Q: What is the target, and where is the binding site?

A: It is a transporter from Bacteroidota, or possibly one domain of it. The site is a mostly helical surface that mixes acidic, aromatic and aliphatic side chains. All structures and outcomes here are computed rather than measured.

Q: The target sequence is: MDIEKSFEDQVNNPMHGIKLVEILEYLYELYGWNELGDRLGINCFLNKPTFKSSLKFLRKTPWARDKVESLYLSSNKQSETIKT

The starting binder, a 118-residue nanobody, is: EVQLVESGGGVVQPGGSLRLSCAASGFTFRLYRMYWYRQAAGIERELIATIKTNGIGEYVDSVKGRFTISRDNSENTMYLQMNSLRAEDTGLYYCARRDFLEGGKLYWGQGTLVTVSS

Predicted starting complex, target first:
């Protein structure tokens, strides 16, 4: 990863300073485990999920973490366009 | 370390109003649904209102139309506007956040006391 690109990504990254557990808890409140598992194709969300087991899986599984973070970005963007 | 600090409680007459505040720190406030609970003497804490991350509030029937929950994500603060207060609204008021890693257990503040009496 280029140092300049990494720095620019960090400055413009809406995920900066946000923990994975906070993202997962946010998405759980929006969708629940079943919808998360179905939307993202993540079986551990459909089979006796816990936050601990789900976090462990996401930390070891880059493709799944990428999907979770992408859903967060789209969900957070939609929330920003909603009148509050 | 999650911290929740309630304030704004006091003594008011029936029909009066109070505005409660909950200052939050130690977590990314804007990502969490928040809750208001209350506890009258001799009764378990009861949920009275909750507010989604997008600011939409939901209420139990006993406070609906009288209480308004709101949040300011830029100030990490949740509010409860209480109007048309009744004697049965007397109690200790808590803001709360769920801790999903601990089985959905709630983090509580210390509470702020609301007394409705003539």
């Amino acid at each position: 990863m280029d140092i300049e690109k990494s720095f620019e990504d960090q400055v413009n990254n809406p995920m900066h300073g946000i923990k994975l557990v906070e993202i997962l808890e946010y998405l759980y409140e929006l969708y629940g485990w079943n919808e998360l598992g179905d939307r993202l194709g993540i079986n551990c969300f459909l089979n006796k999920p816990t936050f601990k087991s789900s976090l462990k899986f996401l930390r070891k599984t880059p493709w799944a973490r990428d999907k979770v973070e992408s859903l967060y970005l789209s969900s957070n963007k939609q929330s920003e366009t909603i009148k509050t | 370390e999650v911290q929740l600090v309630e304030s704004g409680g006091g003594v008011v007459q029936p029909g009066g109003s109070l505005r409660l505040s909950c200052a939050a720190s130690g977590f990314t406030f804007r990502l969490y649904r928040m809750y208001w609970y209350r506890q009258a003497a001799g009764i378990e804490r009861e949920l009275i209102a909750t507010i989604k991350t997008n600011g939409i509030g939901e209420y139990v029937d006993s406070v609906k139309g009288r209480f308004t929950i709101s949040r300011d994500n830029s100030e990490n603060t949740m509010y409860l506007q209480m109007n048309s207060l009744r004697a049965e609204d007397t109690g200790l008021y808590y803001c709360a956040r769920r801790d999903f890693l601990e089985g959905g257990k709630l983090y509580w503040g210390q509470g702020t006391l609301v007394t409705v009496s003539s």

How are the variants numbered and compared?

A: Numbering runs sequentially along each chain, not by an antibody scheme. Each round mutates the binder's best design so far and is compared with it. The starting design has no reliably predicted position on the target.

Q: Could arginine 98 to leucine, in the CDR3 loop, give the binder a tighter hold?

A: No, the predicted hold is looser, so the starting design stays. A positive charge gives way to a hydrophobic group, but neither version docks reliably, so contacts cannot explain the result.

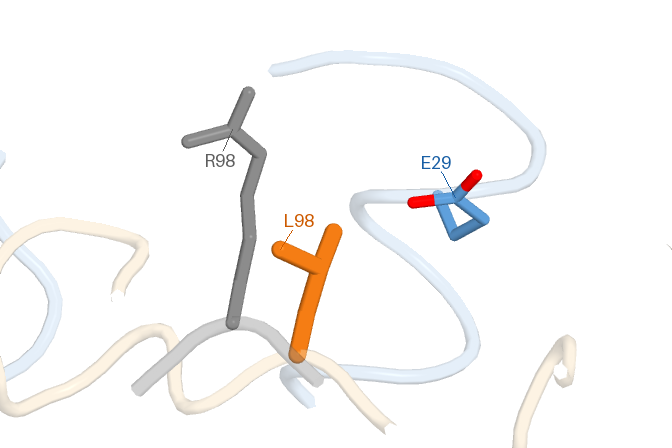
Arginine 98 to leucine near target Glu29, with the old side chain gray, the new one orange and target residues blue. Throughout, dashed lines are the polar contacts of just the one model drawn; some don't hold up in repeat predictions, and the text doesn't count them.

Q: Is arginine 30 to glutamate in CDR1, with phenylalanine 100 to leucine in CDR3, likely to hurt the interaction?

A: Yes, it is predicted to hurt, and neither is kept. One reverses a charge and the other removes an aromatic ring. There is still no dependable pose, and their effects cannot be separated.

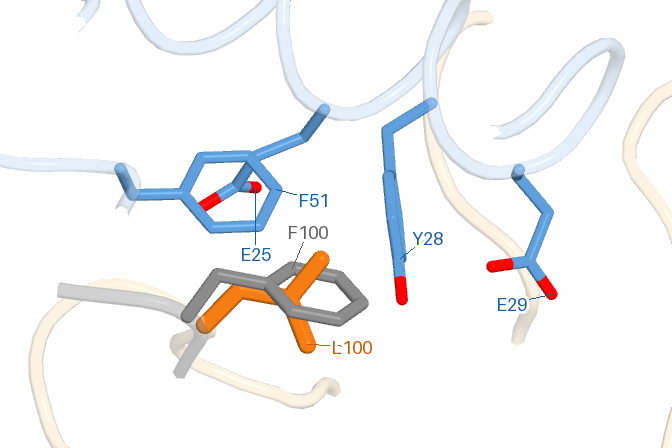
Phenylalanine 100 to leucine, with target Glu25, Tyr28, Glu29 and Phe51.

Q: Is binding preserved, improved or reduced following leucine 31 to isoleucine in CDR1?

A: Predicted binding is reduced, so leucine stays. Isoleucine is the same size but branches closer to the backbone, which may suit the loop less well. Neither version gives trustworthy contacts.

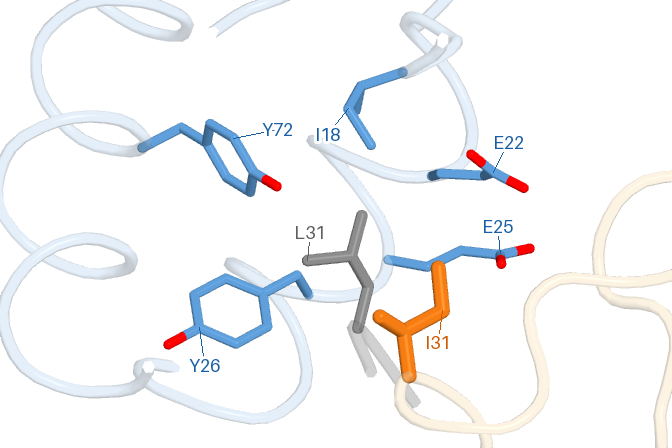
Leucine 31 to isoleucine, with target Ile18, Glu22, Glu25, Tyr26 and Tyr72.

Q: After tyrosine 32 to lysine in CDR1, does binding go down?

A: No, it stays about level in the prediction, and the starting design is retained. With neither version settling on the target, this says little about whether a flexible cation can replace the ring in a formed interface.

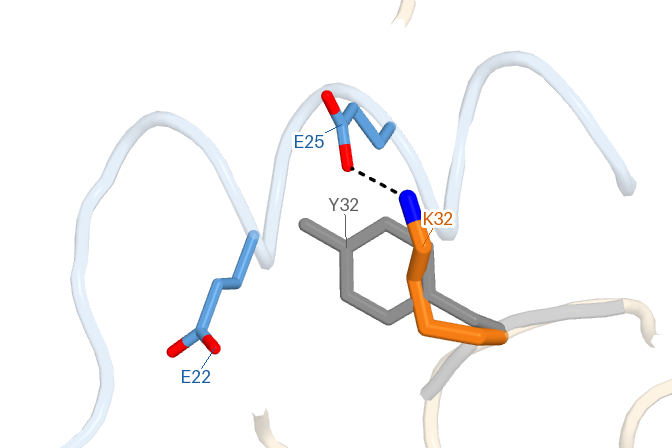
Tyrosine 32 to lysine, with target Glu22 and Glu25.

Q: Does a variant with asparagine 54 to leucine in CDR2 and phenylalanine 100 to leucine retain less affinity?

A: Yes, it is predicted to retain less and is set aside. Its placement remains uncertain. Both pairs containing Leu100 fare worse, which casts suspicion on that residue without isolating it.

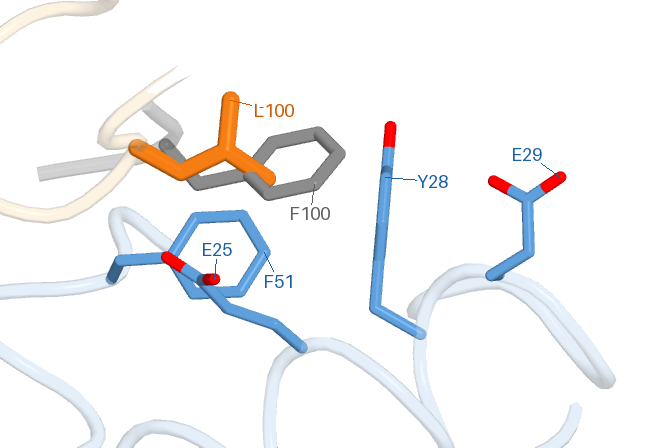
Phenylalanine 100 to leucine beside target Glu25, Tyr28, Glu29 and Phe51.

Q: Before I order arginine 98 to lysine with phenylalanine 100 to tyrosine, does that pair hurt binding?

A: No, it is predicted to help, and this becomes the best design so far. The binder now takes a credible pose. Its Tyr100 rests against target Glu25, Tyr28, Glu29 and Phe51, with a backbone hydrogen bond to Glu25 and another hydrogen bond to Glu29. Binder Lys98 makes no lasting contact. Tyrosine's added hydroxyl plausibly suits the acidic surface, but the credit belongs to the pair.

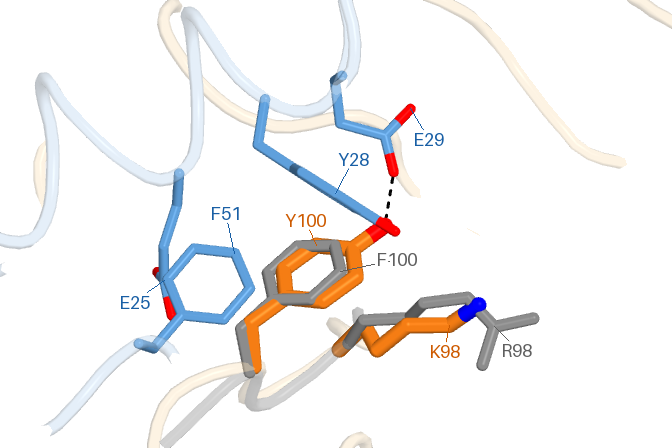
Phenylalanine 100 to tyrosine and arginine 98 to lysine, with target Glu25, Tyr28, Glu29 and Phe51.

Q: Could lysine 105 to alanine, in CDR3, tighten the hold?

A: Yes, the modelled hold is tighter, and the mutation is carried forward. Neither residue consistently touches the target, so contacts do not explain the gain. An effect on loop shape is one possibility.

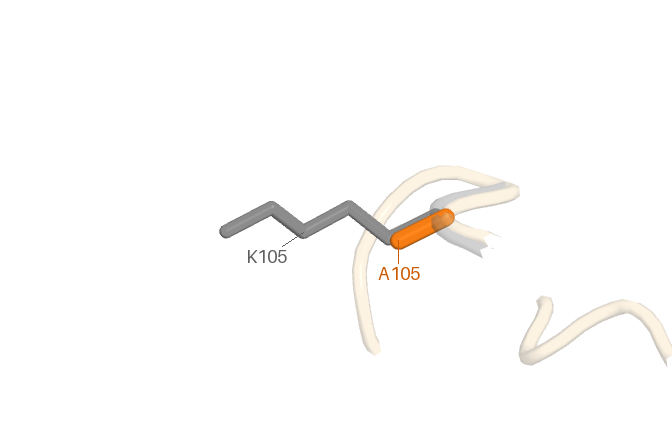
Lysine 105 to alanine, with no target residue close enough to draw.

Q: Would leucine 31 to tyrosine, with glutamate 102 to aspartate in CDR3, harm the interaction?

A: Yes, the predicted harm is large, and both are dropped. Binder Leu31 nestles against target Glu22, Tyr26 and Tyr72, while binder Glu102 only grazes target Lys52. The variant no longer docks reliably. A bulky ring may crowd the space leucine fills, though the shorter acid could also contribute.

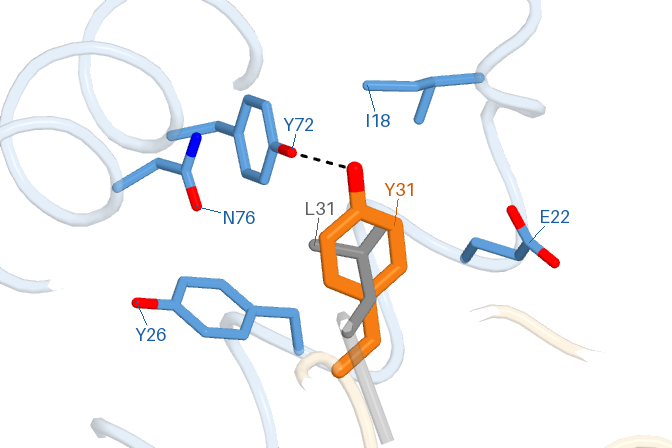
Leucine 31 to tyrosine, with target Ile18, Glu22, Tyr26, Tyr72 and Asn76.

Q: How does binding fare after arginine 30 to lysine and arginine 33 to tyrosine, both in CDR1?

A: It is reduced in the prediction, so both arginines stay. Binder Arg30 hydrogen-bonds to target Tyr72 and Asn76, whereas lysine merely brushes Tyr72. Binder Arg33 forms a salt bridge with target Glu29, while tyrosine only lies against it. Lysine lacks arginine's broad array of hydrogen-bond donors and tyrosine lacks its charge, so either loss could matter.

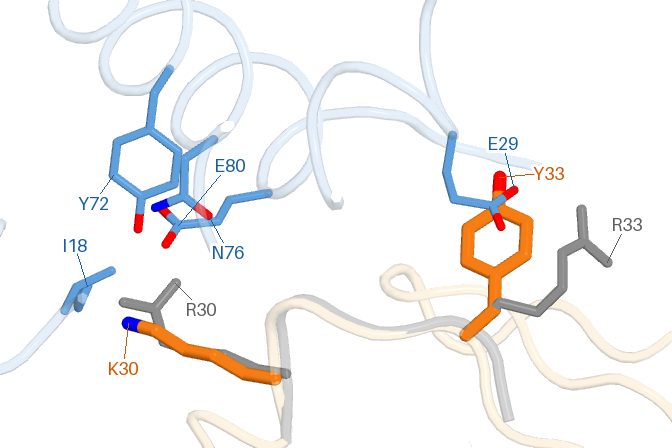
Arginine 30 to lysine and arginine 33 to tyrosine, with target residues including Glu29, Tyr72 and Asn76.

Q: Does binding go down after arginine 97 to glycine in CDR3?

A: Yes, computed binding falls sharply, and arginine stays. Binder Arg97 makes a salt bridge with target Glu25, and with glycine there is no dependable pose. Glycine both removes the charge and frees the backbone, so the cost may involve loop support as well as the bridge.

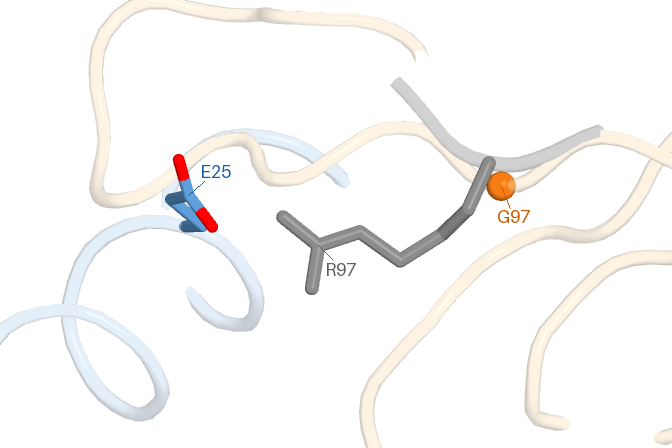
Arginine 97 to glycine, laid onto the earlier design's pose, with target Glu25.

Q: Does leucine 31 to arginine with tyrosine 100 to isoleucine leave less affinity than the best design so far has?

A: Yes, far less is predicted, and the pair is discarded. The binder loses its defined placement. Arginine brings a charge to where leucine meets two target tyrosines, and isoleucine lacks the hydroxyl to bond with target Glu29. Either could be responsible.

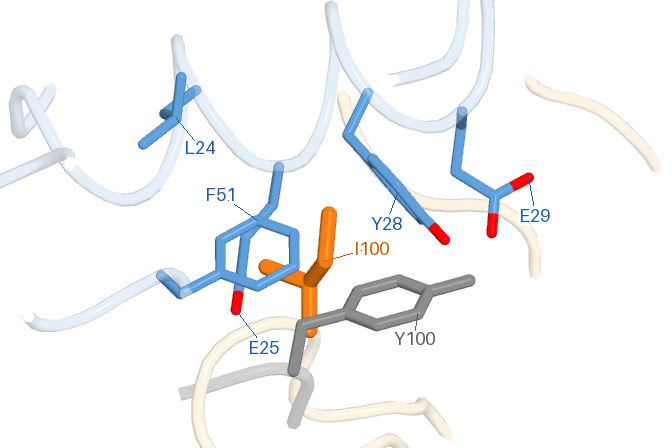
Tyrosine 100 to isoleucine, laid onto the earlier design's pose, with target Leu24, Glu25, Tyr28, Glu29 and Phe51.

Q: If I order arginine 97 to histidine with leucine 101 to asparagine, both in CDR3, should I expect binding to suffer?

A: Yes, it is expected to suffer badly, so neither is kept. No reliable pose remains. Histidine is shorter than arginine and mostly neutral, a poor salt-bridge partner for target Glu25. Binder Leu101 sits against target Val21, Phe51, Lys52 and Leu55, a largely hydrophobic patch that probably suits asparagine poorly. Their shares of the loss are unknown.

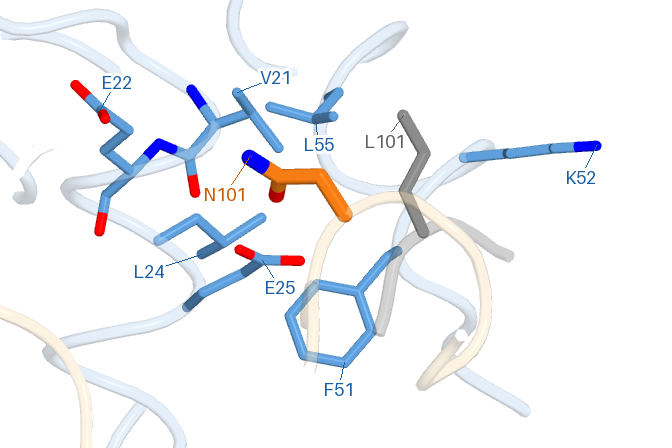
Leucine 101 to asparagine, laid onto the earlier design's pose, with target residues including Val21, Phe51, Lys52 and Leu55.

Q: Could threonine 28 to lysine with arginine 30 to leucine, in CDR1, give a tighter hold?

A: No, the predicted hold is far looser, and the pair is rejected. Binder Thr28 hydrogen-bonds to target Glu22 through both backbone and side chain, and Arg30 bonds to target Tyr72 and Asn76. The variant has no settled placement. Lysine might seem to suit a glutamate, but may miss threonine's short-range geometry, and leucine's side chain cannot hydrogen-bond at all.

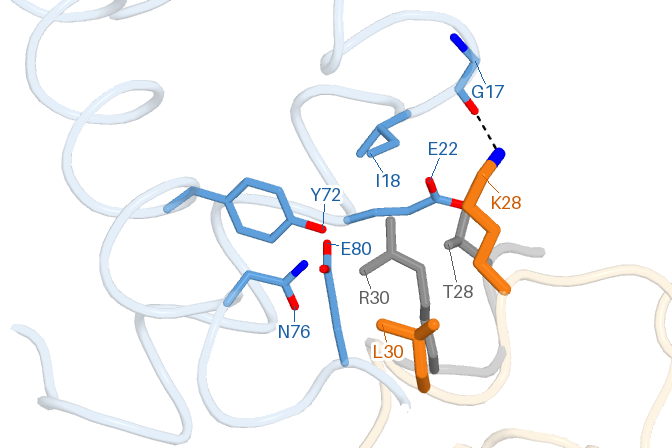
Threonine 28 to lysine and arginine 30 to leucine, with target residues including Glu22, Tyr72 and Asn76.

Q: Is tyrosine 100 to asparagine likely to hurt the interaction?

A: No, it is predicted to help, giving a new best design so far. Asn100 gives up tyrosine's contacts with target Tyr28 and Glu29 but still lies against Glu25 and Phe51. It keeps the backbone hydrogen bond to Glu25 and adds one from its side chain. Meanwhile, Glu25 loses its hydrogen bond with binder Tyr32 and its salt bridge with binder Arg97. The small amide's close grip on this glutamate seems to outweigh those losses.

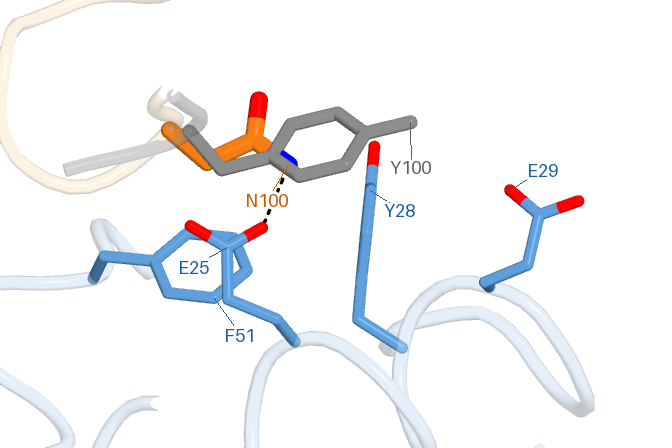
Tyrosine 100 to asparagine, with target Glu25, Tyr28, Glu29 and Phe51.

Q: Is binding preserved, improved or reduced following asparagine 100 to phenylalanine?

A: It is greatly reduced in the model, so asparagine stays. Phenylalanine keeps the backbone bond and reaches target Tyr28 and Glu29, and binder Tyr32 and Arg97 regain their bonds to Glu25. However, the amide's hydrogen bond disappears, as does binder Arg33's packing against Glu29. Since tyrosine and asparagine both bond to a glutamate through their side chains, a polar group here probably matters more than broad contact.

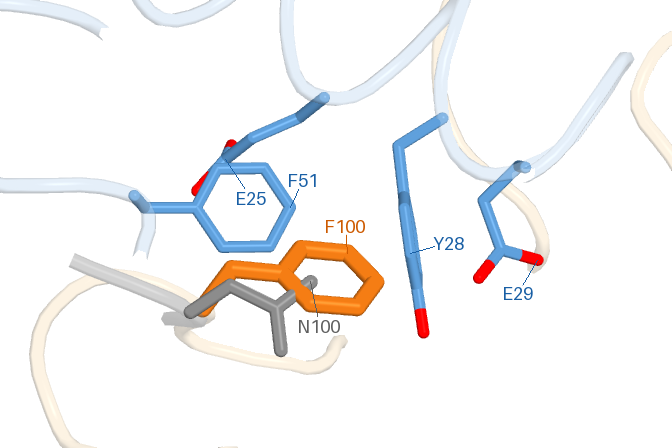
Asparagine 100 to phenylalanine, with target Glu25, Tyr28, Glu29 and Phe51.

Q: After tyrosine 32 to tryptophan, does binding drop?

A: Yes, predicted binding drops steeply, and tyrosine stays. Binder Tyr32 fits against target Glu22 and Glu25, whereas the tryptophan variant finds no convincing pose. The double ring may be too large for that space.

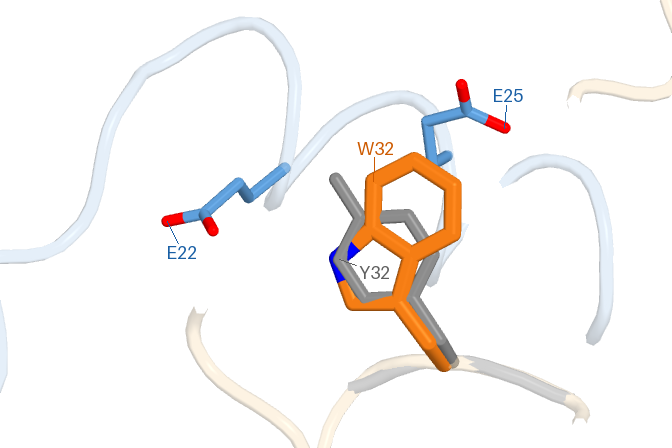
Tyrosine 32 to tryptophan, laid onto the earlier design's pose, with target Glu22 and Glu25.

Q: Does the CDR1 variant with phenylalanine 27 to isoleucine and arginine 30 to tyrosine retain less affinity?

A: Yes, its computed affinity is much lower, and it is not kept. Its docking becomes uncertain. Losing binder Arg30's bonds to target Tyr72 and Asn76 is a plausible cause. Binder Phe27 only skims target Glu22, but it may support the loop from within, so it cannot be ruled out.

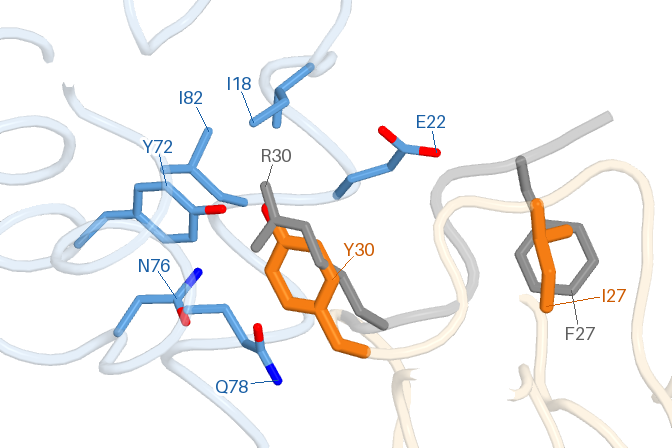
Arginine 30 to tyrosine and phenylalanine 27 to isoleucine, with target residues including Glu22, Tyr72 and Asn76.

Q: Before tyrosine 32 to methionine goes on the order sheet, does it hurt binding?

A: Yes, predicted binding suffers heavily, and tyrosine is retained. Methionine still contacts target Glu22 and Glu25, and binder Arg97 recovers its salt bridge, but binder Asn100 loses both hydrogen bonds to Glu25. This suggests that tyrosine helps align those partners. It would also fit lysine's neutral result earlier, in a design without Asn100.

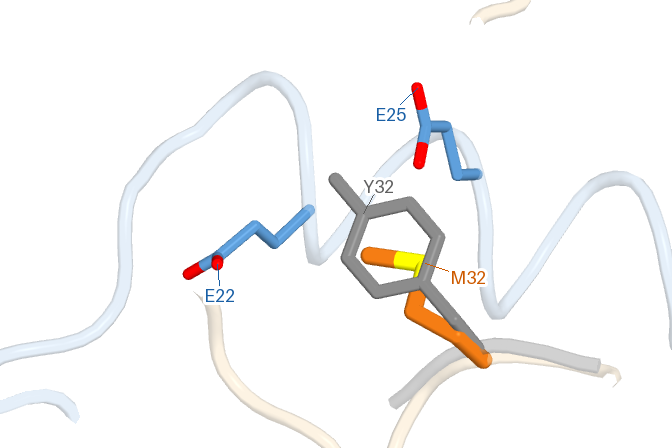
Tyrosine 32 to methionine, with target Glu22 and Glu25.

Q: Which design is best overall?

A: It carries arginine 98 to lysine, phenylalanine 100 to asparagine by way of tyrosine, and lysine 105 to alanine. Its predicted binding is far better than the starting design's, with moderate confidence in the interface.

Its sequence is: EVQLVESGGGVVQPGGSLRLSCAASGFTFRLYRMYWYRQAAGIERELIATIKTNGIGEYVDSVKGRFTISRDNSENTMYLQMNSLRAEDTGLYYCARKDNLEGGALYWGQGTLVTVSS

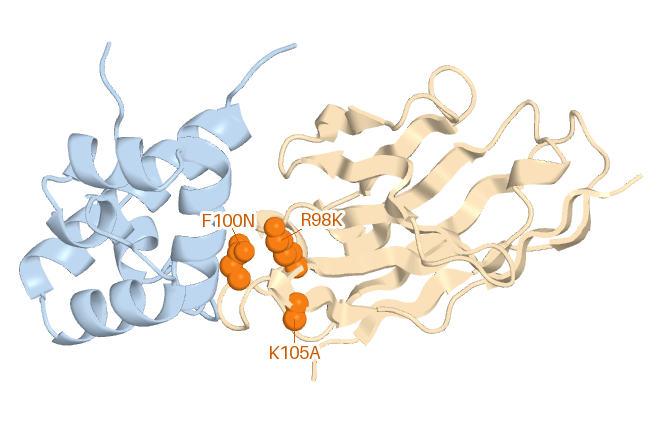
The whole final complex, with the target pale blue, the binder pale orange and side chains that differ from the start as orange spheres.

Q: What does this target want from a binder?

A: The predictions favor polar partners for its row of helical glutamates: binder Thr28 for Glu22, Asn100 for Glu25 and positively charged Arg33 for Glu29. Binder Arg30 adds hydrogen bonds to target Tyr72 and Asn76. Two leucines supply hydrophobic packing, Leu31 against target Tyr26 and Tyr72, and Leu101 against target Val21, Phe51 and Lys52. Binder Tyr32 fits against Glu22 and Glu25, and Thr53 in CDR2 rests on target Tyr26.

They also favor alanine at binder position 105 and keeping Arg97, although its salt bridge is absent from the final design. Binder Asp99 sits near the like-charged target Glu25, a possible liability that no round tests.

Single mutations argue against phenylalanine at 100, tryptophan or methionine at 32 and glycine at 97, and, in the starting design, isoleucine at 31 and leucine at 98. Replacing Thr28, Arg30, Arg33 or Leu101 also looks unfavorable, though that evidence comes only from paired mutations.